How does a small helical protein grip a surface that is greasy in the middle and charged at the edges? Our target, a PRD domain-containing protein from Clostridioides difficile, offers a patch of leucine, methionine and aromatic side chains bordered by acids and lysines. A binder has to cover the patch while finding partners for any polar groups it takes away from water.

The target sequence: DESLLDKMSKLASHVDEKFFEVSTKIIAYAEANLNTKLYEYIYVALTDHIAFAIKRYHENITIKNDLLHEIKRIHKKEYEIGKWAVDYINKEFDVKFPVDEAGFIAMHIVNSNYKGSSKESLLITKIVKDILNIIRYYYRVEFKEDDINYDRLLTHLKFFAKRLVKKEKINDTNNEIIDIIKVKYEKDYDCAYKIKTHVEKNYDYYVSQDELLYLTLHIKRVISVLNL

Our starting minibinder, 78 residues long: NEEDEERERFLREILRQAQEKLDEYAGRTLTSRDRRILLFLSAALQNVGERHRDDAPPDIVERFRRLARQYARLARRN

The two are predicted to dock like this:
Amino acid sequence: DESLLDKMSKLASHVDEKFFEVSTKIIAYAEANLNTKLYEYIYVALTDHIAFAIKRYHENITIKNDLLHEIKRIHKKEYEIGKWAVDYINKEFDVKFPVDEAGFIAMHIVNSNYKGSSKESLLITKIVKDILNIIRYYYRVEFKEDDINYDRLLTHLKFFAKRLVKKEKINDTNNEIIDIIKVKYEKDYDCAYKIKTHVEKNYDYYVSQDELLYLTLHIKRVISVLNL
Amino acid sequence: NEEDEERERFLREILRQAQEKLDEYAGRTLTSRDRRILLFLSAALQNVGERHRDDAPPDIVERFRRLARQYARLARRN
């Protein structure tokens, strides 16, 4: 509810304009590489983040990014932008940020691209991580970094997680189709059901039968291409 | 279209708030901190205008540029 101008004024009261200038260049680079306009509030969030990160650096405070590997794999484009941003910041401020910072910057870009809060985007990332682990354990497979089938699965899992986090309760309409899929793709349905159970228990989101069908078919597609 | 109308409403609201804040600062004695804030906001307003050069009406873009100049001018007031 606080306006953009109010947030910017508060930022200006404790953050030097140089941090804003750096942020505008990072955001311009991100928009060009993603071919989209990011949510205007990223100027506040990123500027504040960079200023705080520089302060921490000079105080010798190191903060690890617990989701760094997941960010690298799940938000590849944003992570590459984050690495570019770290190189840029390092030159502009004569510092040597650790790679963890590329992950933090990447998540600011993800938050803005989804028009979500930082908590929502981290939650989406964590849900996708959990789903990938369930699939890996269930089929005893590993996904290679450059595998196009992994990228396709990842895209669908991000959309699935986004719908859950944005909180949509939809009554099921395709009960007959799900019964056919249970029989025809029994193993993939079982895996999708384990995902449903996990998400409902650990995140308290409802997973509809239509979403269960969605998961089953996309898991089936990926597993089939991996020759399993 | 609906996306263009939403963008225009968003930008006009920013302009309204920026004018209100300019009037607030203009009515008081400015500290060095106030002057730094005004310069920061000038840069921010200029940036918003330039970001929307190609997807907002030219009159809106020019209002951002004009407000950015007004903020900077106020920051330099003796």

All structures and binding effects here come from computer modelling, not measurement. The binder meets the site with two helices, and each variant mutates the best design so far.

## Variant 1: Arg33Gln/Asn47Asp

We begin on the binder's second helix. Arg33 hydrogen-bonds to the backbone of target Ser13, while Asn47 touches target Phe20 and hydrogen-bonds to Tyr43. The pair of mutations scores far below the start. Both hydrogen bonds survive, but position 47 loses Phe20. We cannot tell which mutation is responsible.

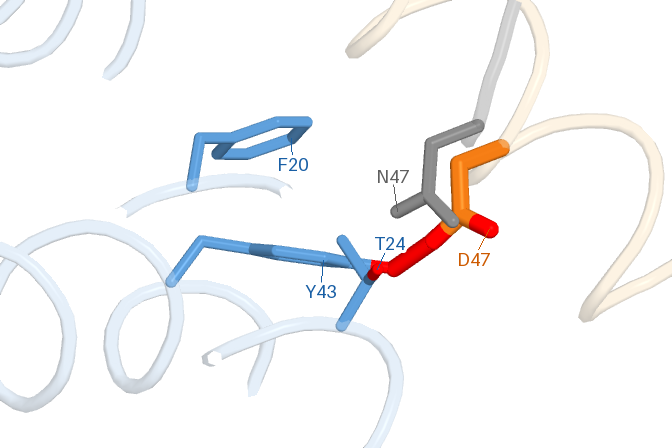
Asn47Asp, old side chain gray and new orange, with target Phe20, Thr24 and Tyr43 in blue. Each close-up shows one of several predicted models, with close polar atoms joined by dashes; only those that persist from model to model count as bonds in the text.

## Variant 2: Phe40Trp

On the same helix, Phe40 nestles among target Met8, Leu11, Ala12, Asp16, Glu17 and Phe20. Tryptophan here is expected to reduce affinity. It loses Met8 and Asp16, and binder Ala44 and Asn47 also shed contacts, suggesting that the larger ring fits this hollow less well.

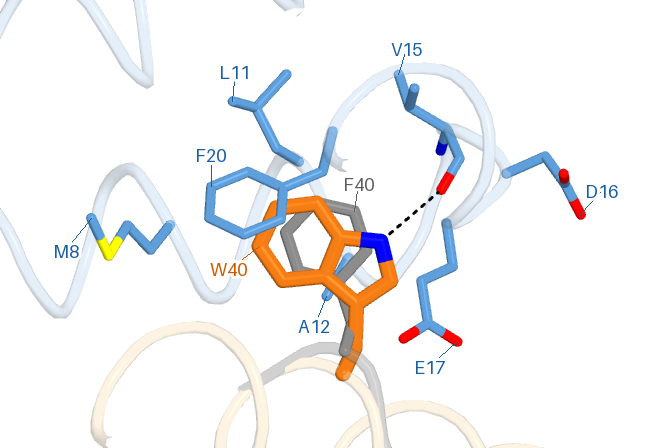
Phe40Trp among target Met8, Leu11, Ala12 and Phe20.

## Variant 3: Arg33Thr

Now threonine replaces the arginine that reaches target Ser13. The variant scores about level with the start, which we keep. Thr33 makes no lasting contact, so the bond to Ser13 appears dispensable.

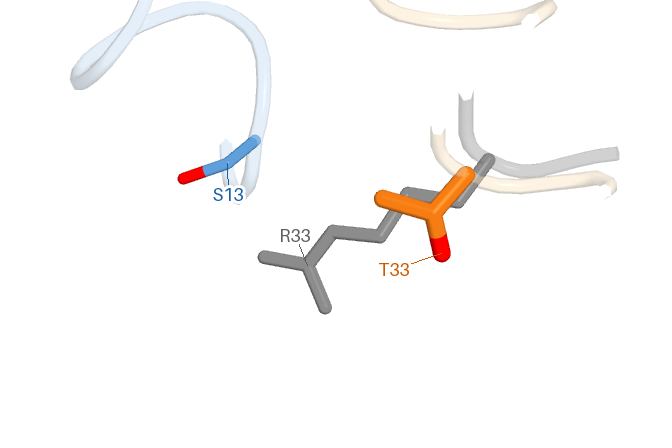
Arg33Thr beside target Ser13.

## Variant 4: Phe40Trp/Leu41Tyr

Here two binder neighbours grow: Phe40, in its hollow, and Leu41, which rests on target Met8. Predicted affinity falls sharply. No reliable bound arrangement emerges, so crowding around Met8 is only a guess.

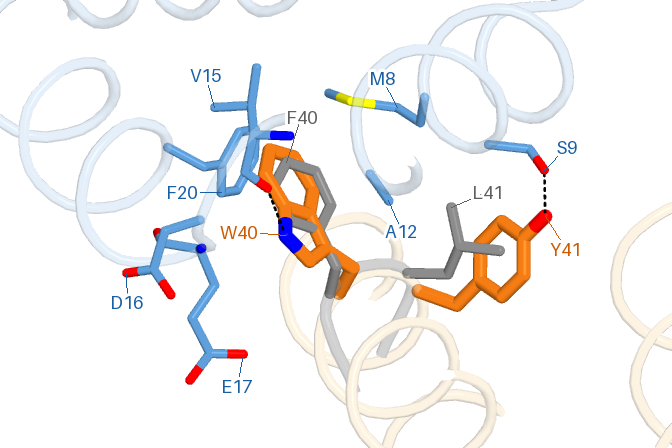
Phe40Trp/Leu41Tyr with target Met8, Ser9, Ala12 and Phe20.

## Variant 5: Arg33Tyr

We return to Arg33, the partner of target Ser13, with an aromatic ring. This scores below the start. Tyr33 has no stable contact, but neither does threonine, which is tolerated, so the contacts leave the difference unexplained.

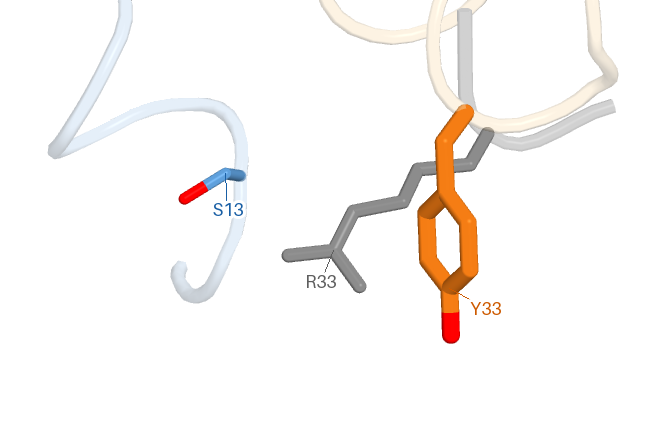
Arg33Tyr beside target Ser13.

## Variant 6: Phe40Ile/Ala43Ile

Isoleucine replaces both Phe40 in the hollow and Ala43, which only grazes target Glu17 and Phe20. Together they are expected to reduce affinity greatly. Ile40 misses target Met8 and Leu11, Ile43 finds no steady partner, and binder Ala44 loses its packing. Side chains branched so near the backbone may seat this helix poorly.

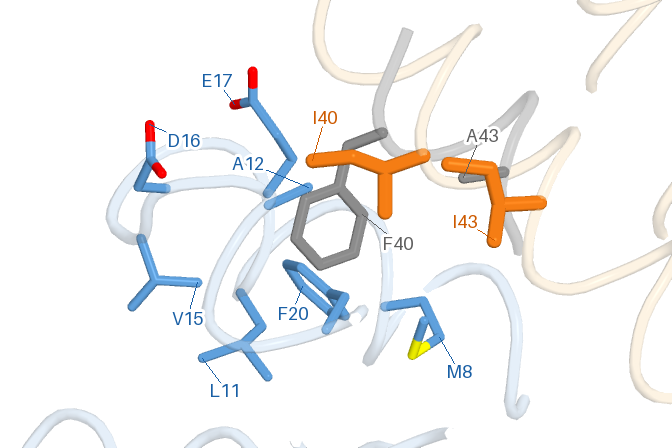
Phe40Ile/Ala43Ile with target Met8, Leu11, Glu17 and Phe20.

## Variant 7: Ala44Phe

One turn along from Phe40, binder Ala44 presents a methyl group to target Met8 and Phe20. With phenylalanine there, the design scores above the start and becomes the best design so far. The ring keeps both partners and adds target Leu4, Leu5 and Tyr43. It probably fills nonpolar space that alanine leaves empty, shielding more greasy surface from water.

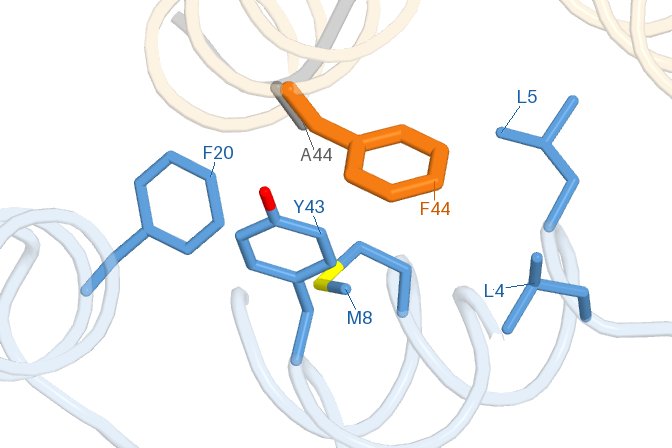
Ala44Phe among target Leu4, Leu5, Met8, Phe20 and Tyr43.

## Variant 8: Phe10Ala/Leu41Phe

With Phe44 carried forward, Phe10 on the binder's first helix touches target Leu4, Glu40 and Tyr41, and binder Leu41 touches target Met8 and Ser9. Shrinking the first and enlarging the second scores far below the best design so far. The binder cannot be placed with confidence; lost packing, new crowding or both could be the cause.

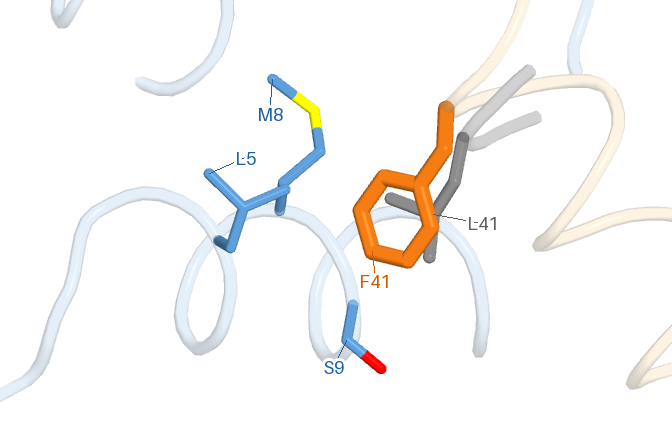
Leu41Phe with target Leu5, Met8 and Ser9.

## Variant 9: Phe10Asp/Phe40Lys

Charges now replace two binder rings: Phe10, against target Leu4, Glu40 and Tyr41, and Phe40, in the hollow. The expected effect is reduced affinity. Asp10 forms a salt bridge with target Lys115, and Lys40 hydrogen-bonds to the backbone of target Ala12 and Val15 but loses Met8 and Leu11. The new polar bonds apparently fail to repay the lost hydrophobic packing.

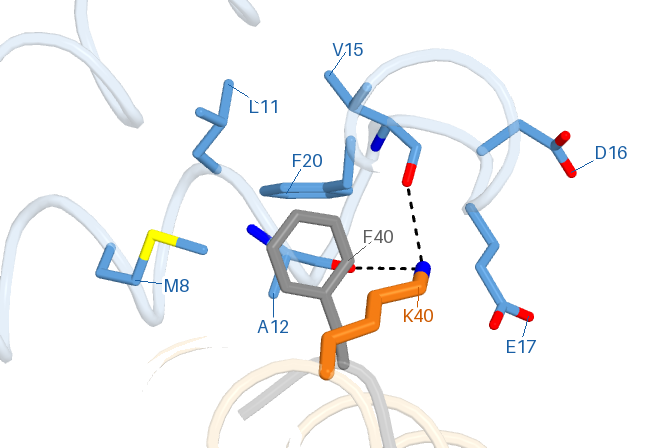
Phe40Lys with target Met8, Leu11, Ala12, Val15 and Phe20.

## Variant 10: Arg36Leu/Ala43Val

On the second helix, Arg36 hydrogen-bonds to the backbone of target Ala12 and Ser13, and Ala43 lies against target Phe20. This variant scores far below the best design so far. Val43 still meets Phe20, while Leu36 loses touch with the target. Leucine's side chain cannot donate hydrogen bonds, which may matter, though bulk at 43 could also contribute.

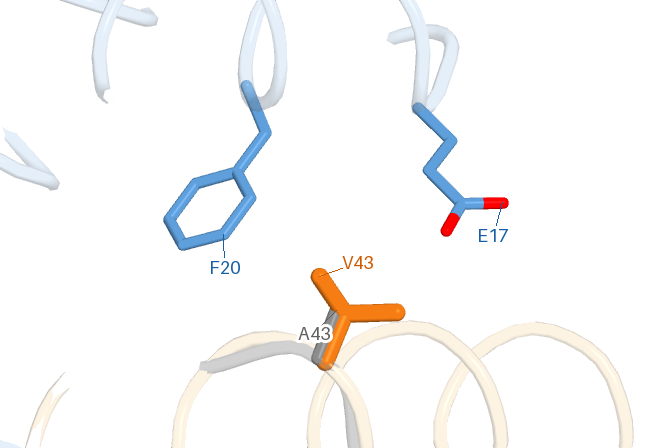
Ala43Val near target Glu17 and Phe20.

## Variant 11: Arg7Met/Asn47Asp

Arg7, on the first helix, has no regular partner, while Asn47 touches and hydrogen-bonds to target Tyr43. These mutations are expected to enhance affinity, and both join Phe44 in the best design so far. Met7 reaches target Tyr114, and Asp47 keeps Tyr43 while adding target Thr24. The first helix also gains contacts with target Leu5, Tyr39 and Glu40, so it may sit more snugly. Notice that Asn47Asp also appears in variant 1, with the opposite outcome. It is never tested alone, so credit belongs to the pair.

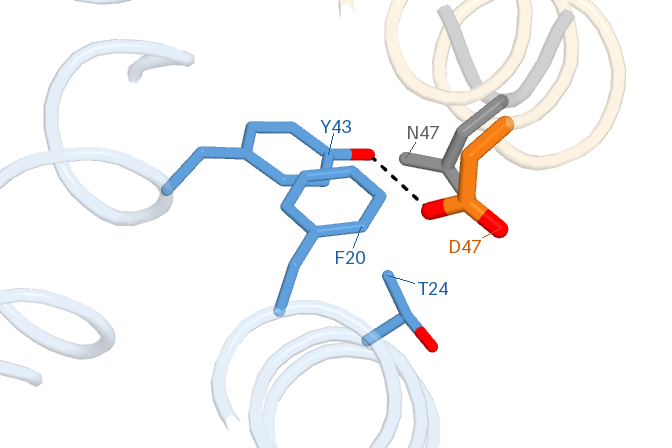
Asn47Asp with target Phe20, Thr24 and Tyr43.

## Variant 12: Ile14Thr/Phe40Thr

Threonine goes into both helices, replacing Ile14, which touches target Leu4 and Glu40, and Phe40 in the hollow. The result scores below the best design so far. Thr14 merely brushes target Leu5, and Thr40 retains only Ala12. These small polar side chains likely cover too little of the patch.

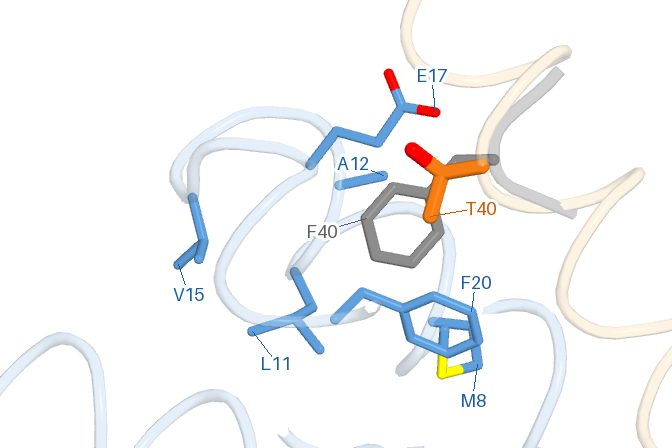
Phe40Thr with target Met8, Leu11, Ala12 and Phe20.

## Variant 13: Val48Thr

Val48, on the second helix, sits against target Glu40 and Tyr43. Threonine keeps its shape but trades a methyl for a hydroxyl, a change expected to reduce affinity. Thr48 holds Glu40 and loses Tyr43, suggesting that the tyrosine ring prefers a nonpolar neighbour here.

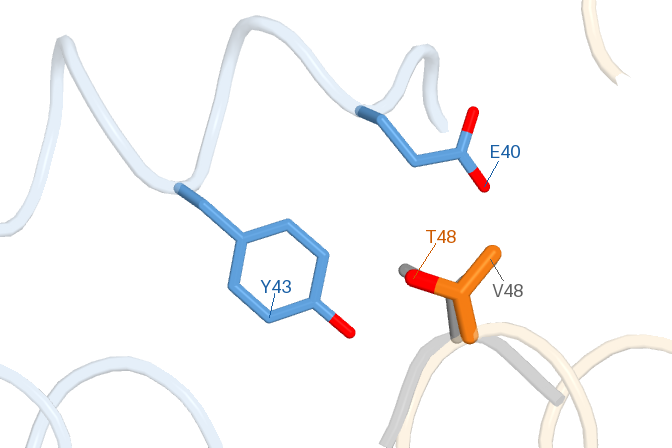
Val48Thr beside target Glu40 and Tyr43.

## Variant 14: Glu50Asn

Binder Glu50 has no persistent contact with the target, and asparagine removes its charge. Predicted affinity is essentially unchanged, and we keep glutamate. Asn50 is equally unengaged, as we would expect outside the interface.

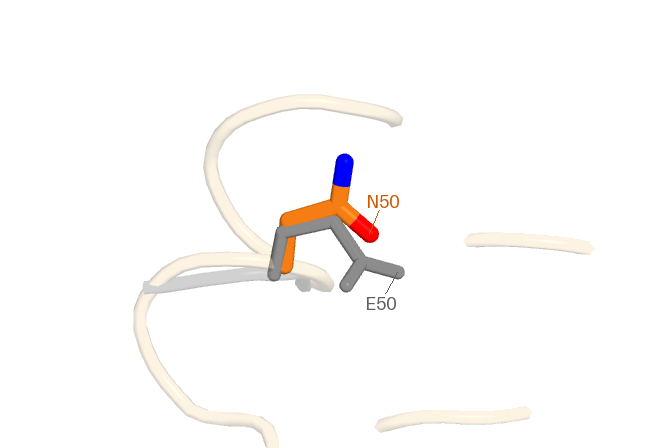
Glu50Asn, with no target residue close enough to draw.

## Variant 15: Arg51Tyr

Binder Arg51 forms salt bridges with target Glu31 and Glu40, hydrogen-bonds with Lys37, Leu38 and Tyr43, and leans on Ile27. Tyrosine in its place scores far below the best design so far. There is no trustworthy modelled complex to inspect, but a neutral ring presumably cannot reproduce arginine's charge and its fan of hydrogen bonds.

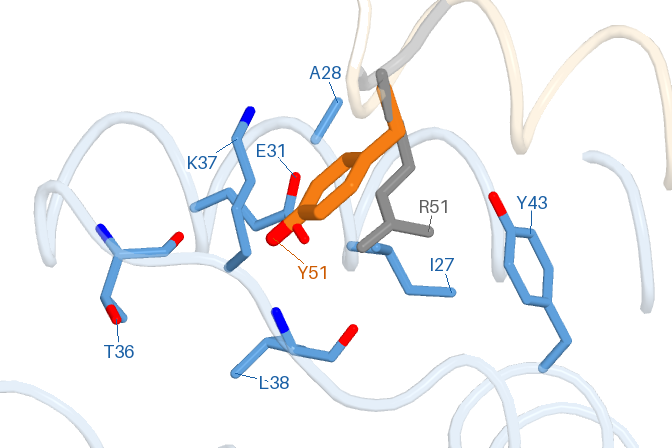
Arg51Tyr, laid onto the earlier design's pose, with target Ile27, Glu31, Lys37, Leu38 and Tyr43.

## Variant 16: Glu3Ala

Near the start of the first helix, Glu3 rests against target Lys115. Trimming it to alanine scores about the same, so glutamate stays. The contact disappears, implying that it contributes little.

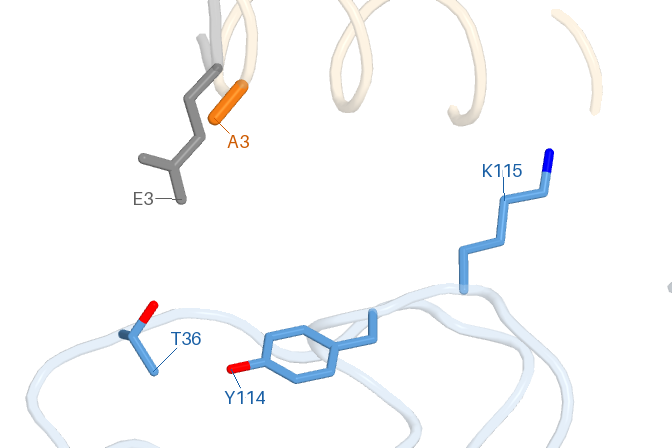
Glu3Ala near target Thr36, Tyr114 and Lys115.

## What this target asks of a binder

The best design overall carries Arg7Met/Ala44Phe/Asn47Asp. It scores far above the start, and its interface is predicted with confidence.

Its sequence: NEEDEEMERFLREILRQAQEKLDEYAGRTLTSRDRRILLFLSAFLQDVGERHRDDAPPDIVERFRRLARQYARLARRN

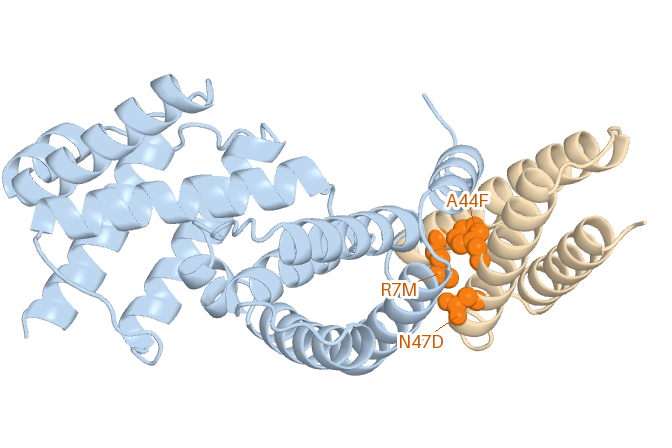
The final complex, target pale blue and binder pale orange, with side chains that differ from the start as orange spheres.

The predictions favor an aromatic core on the binder's second helix: Phe40 against target Met8, Leu11, Ala12 and Phe20, and Phe44 against target Leu4, Met8, Phe20 and Tyr43. Beside that core they favor nonpolar Val48, and Arg51 to pair with target Glu31 and Glu40. Met7 and Asp47 are favored together. Hydrophobic Phe10 and Ile14, Leu41, hydrogen-bonding Arg36 and small Ala43 also look worth keeping in the binder, although that evidence comes only from paired mutations.

Binder positions 3, 33 and 50 each tolerate a smaller residue, though tyrosine at 33 is disfavored. Above all, the predictions advise against enlarging Phe40 to tryptophan, trading hydrophobic packing for polar or charged groups, and giving up the arginine at 51.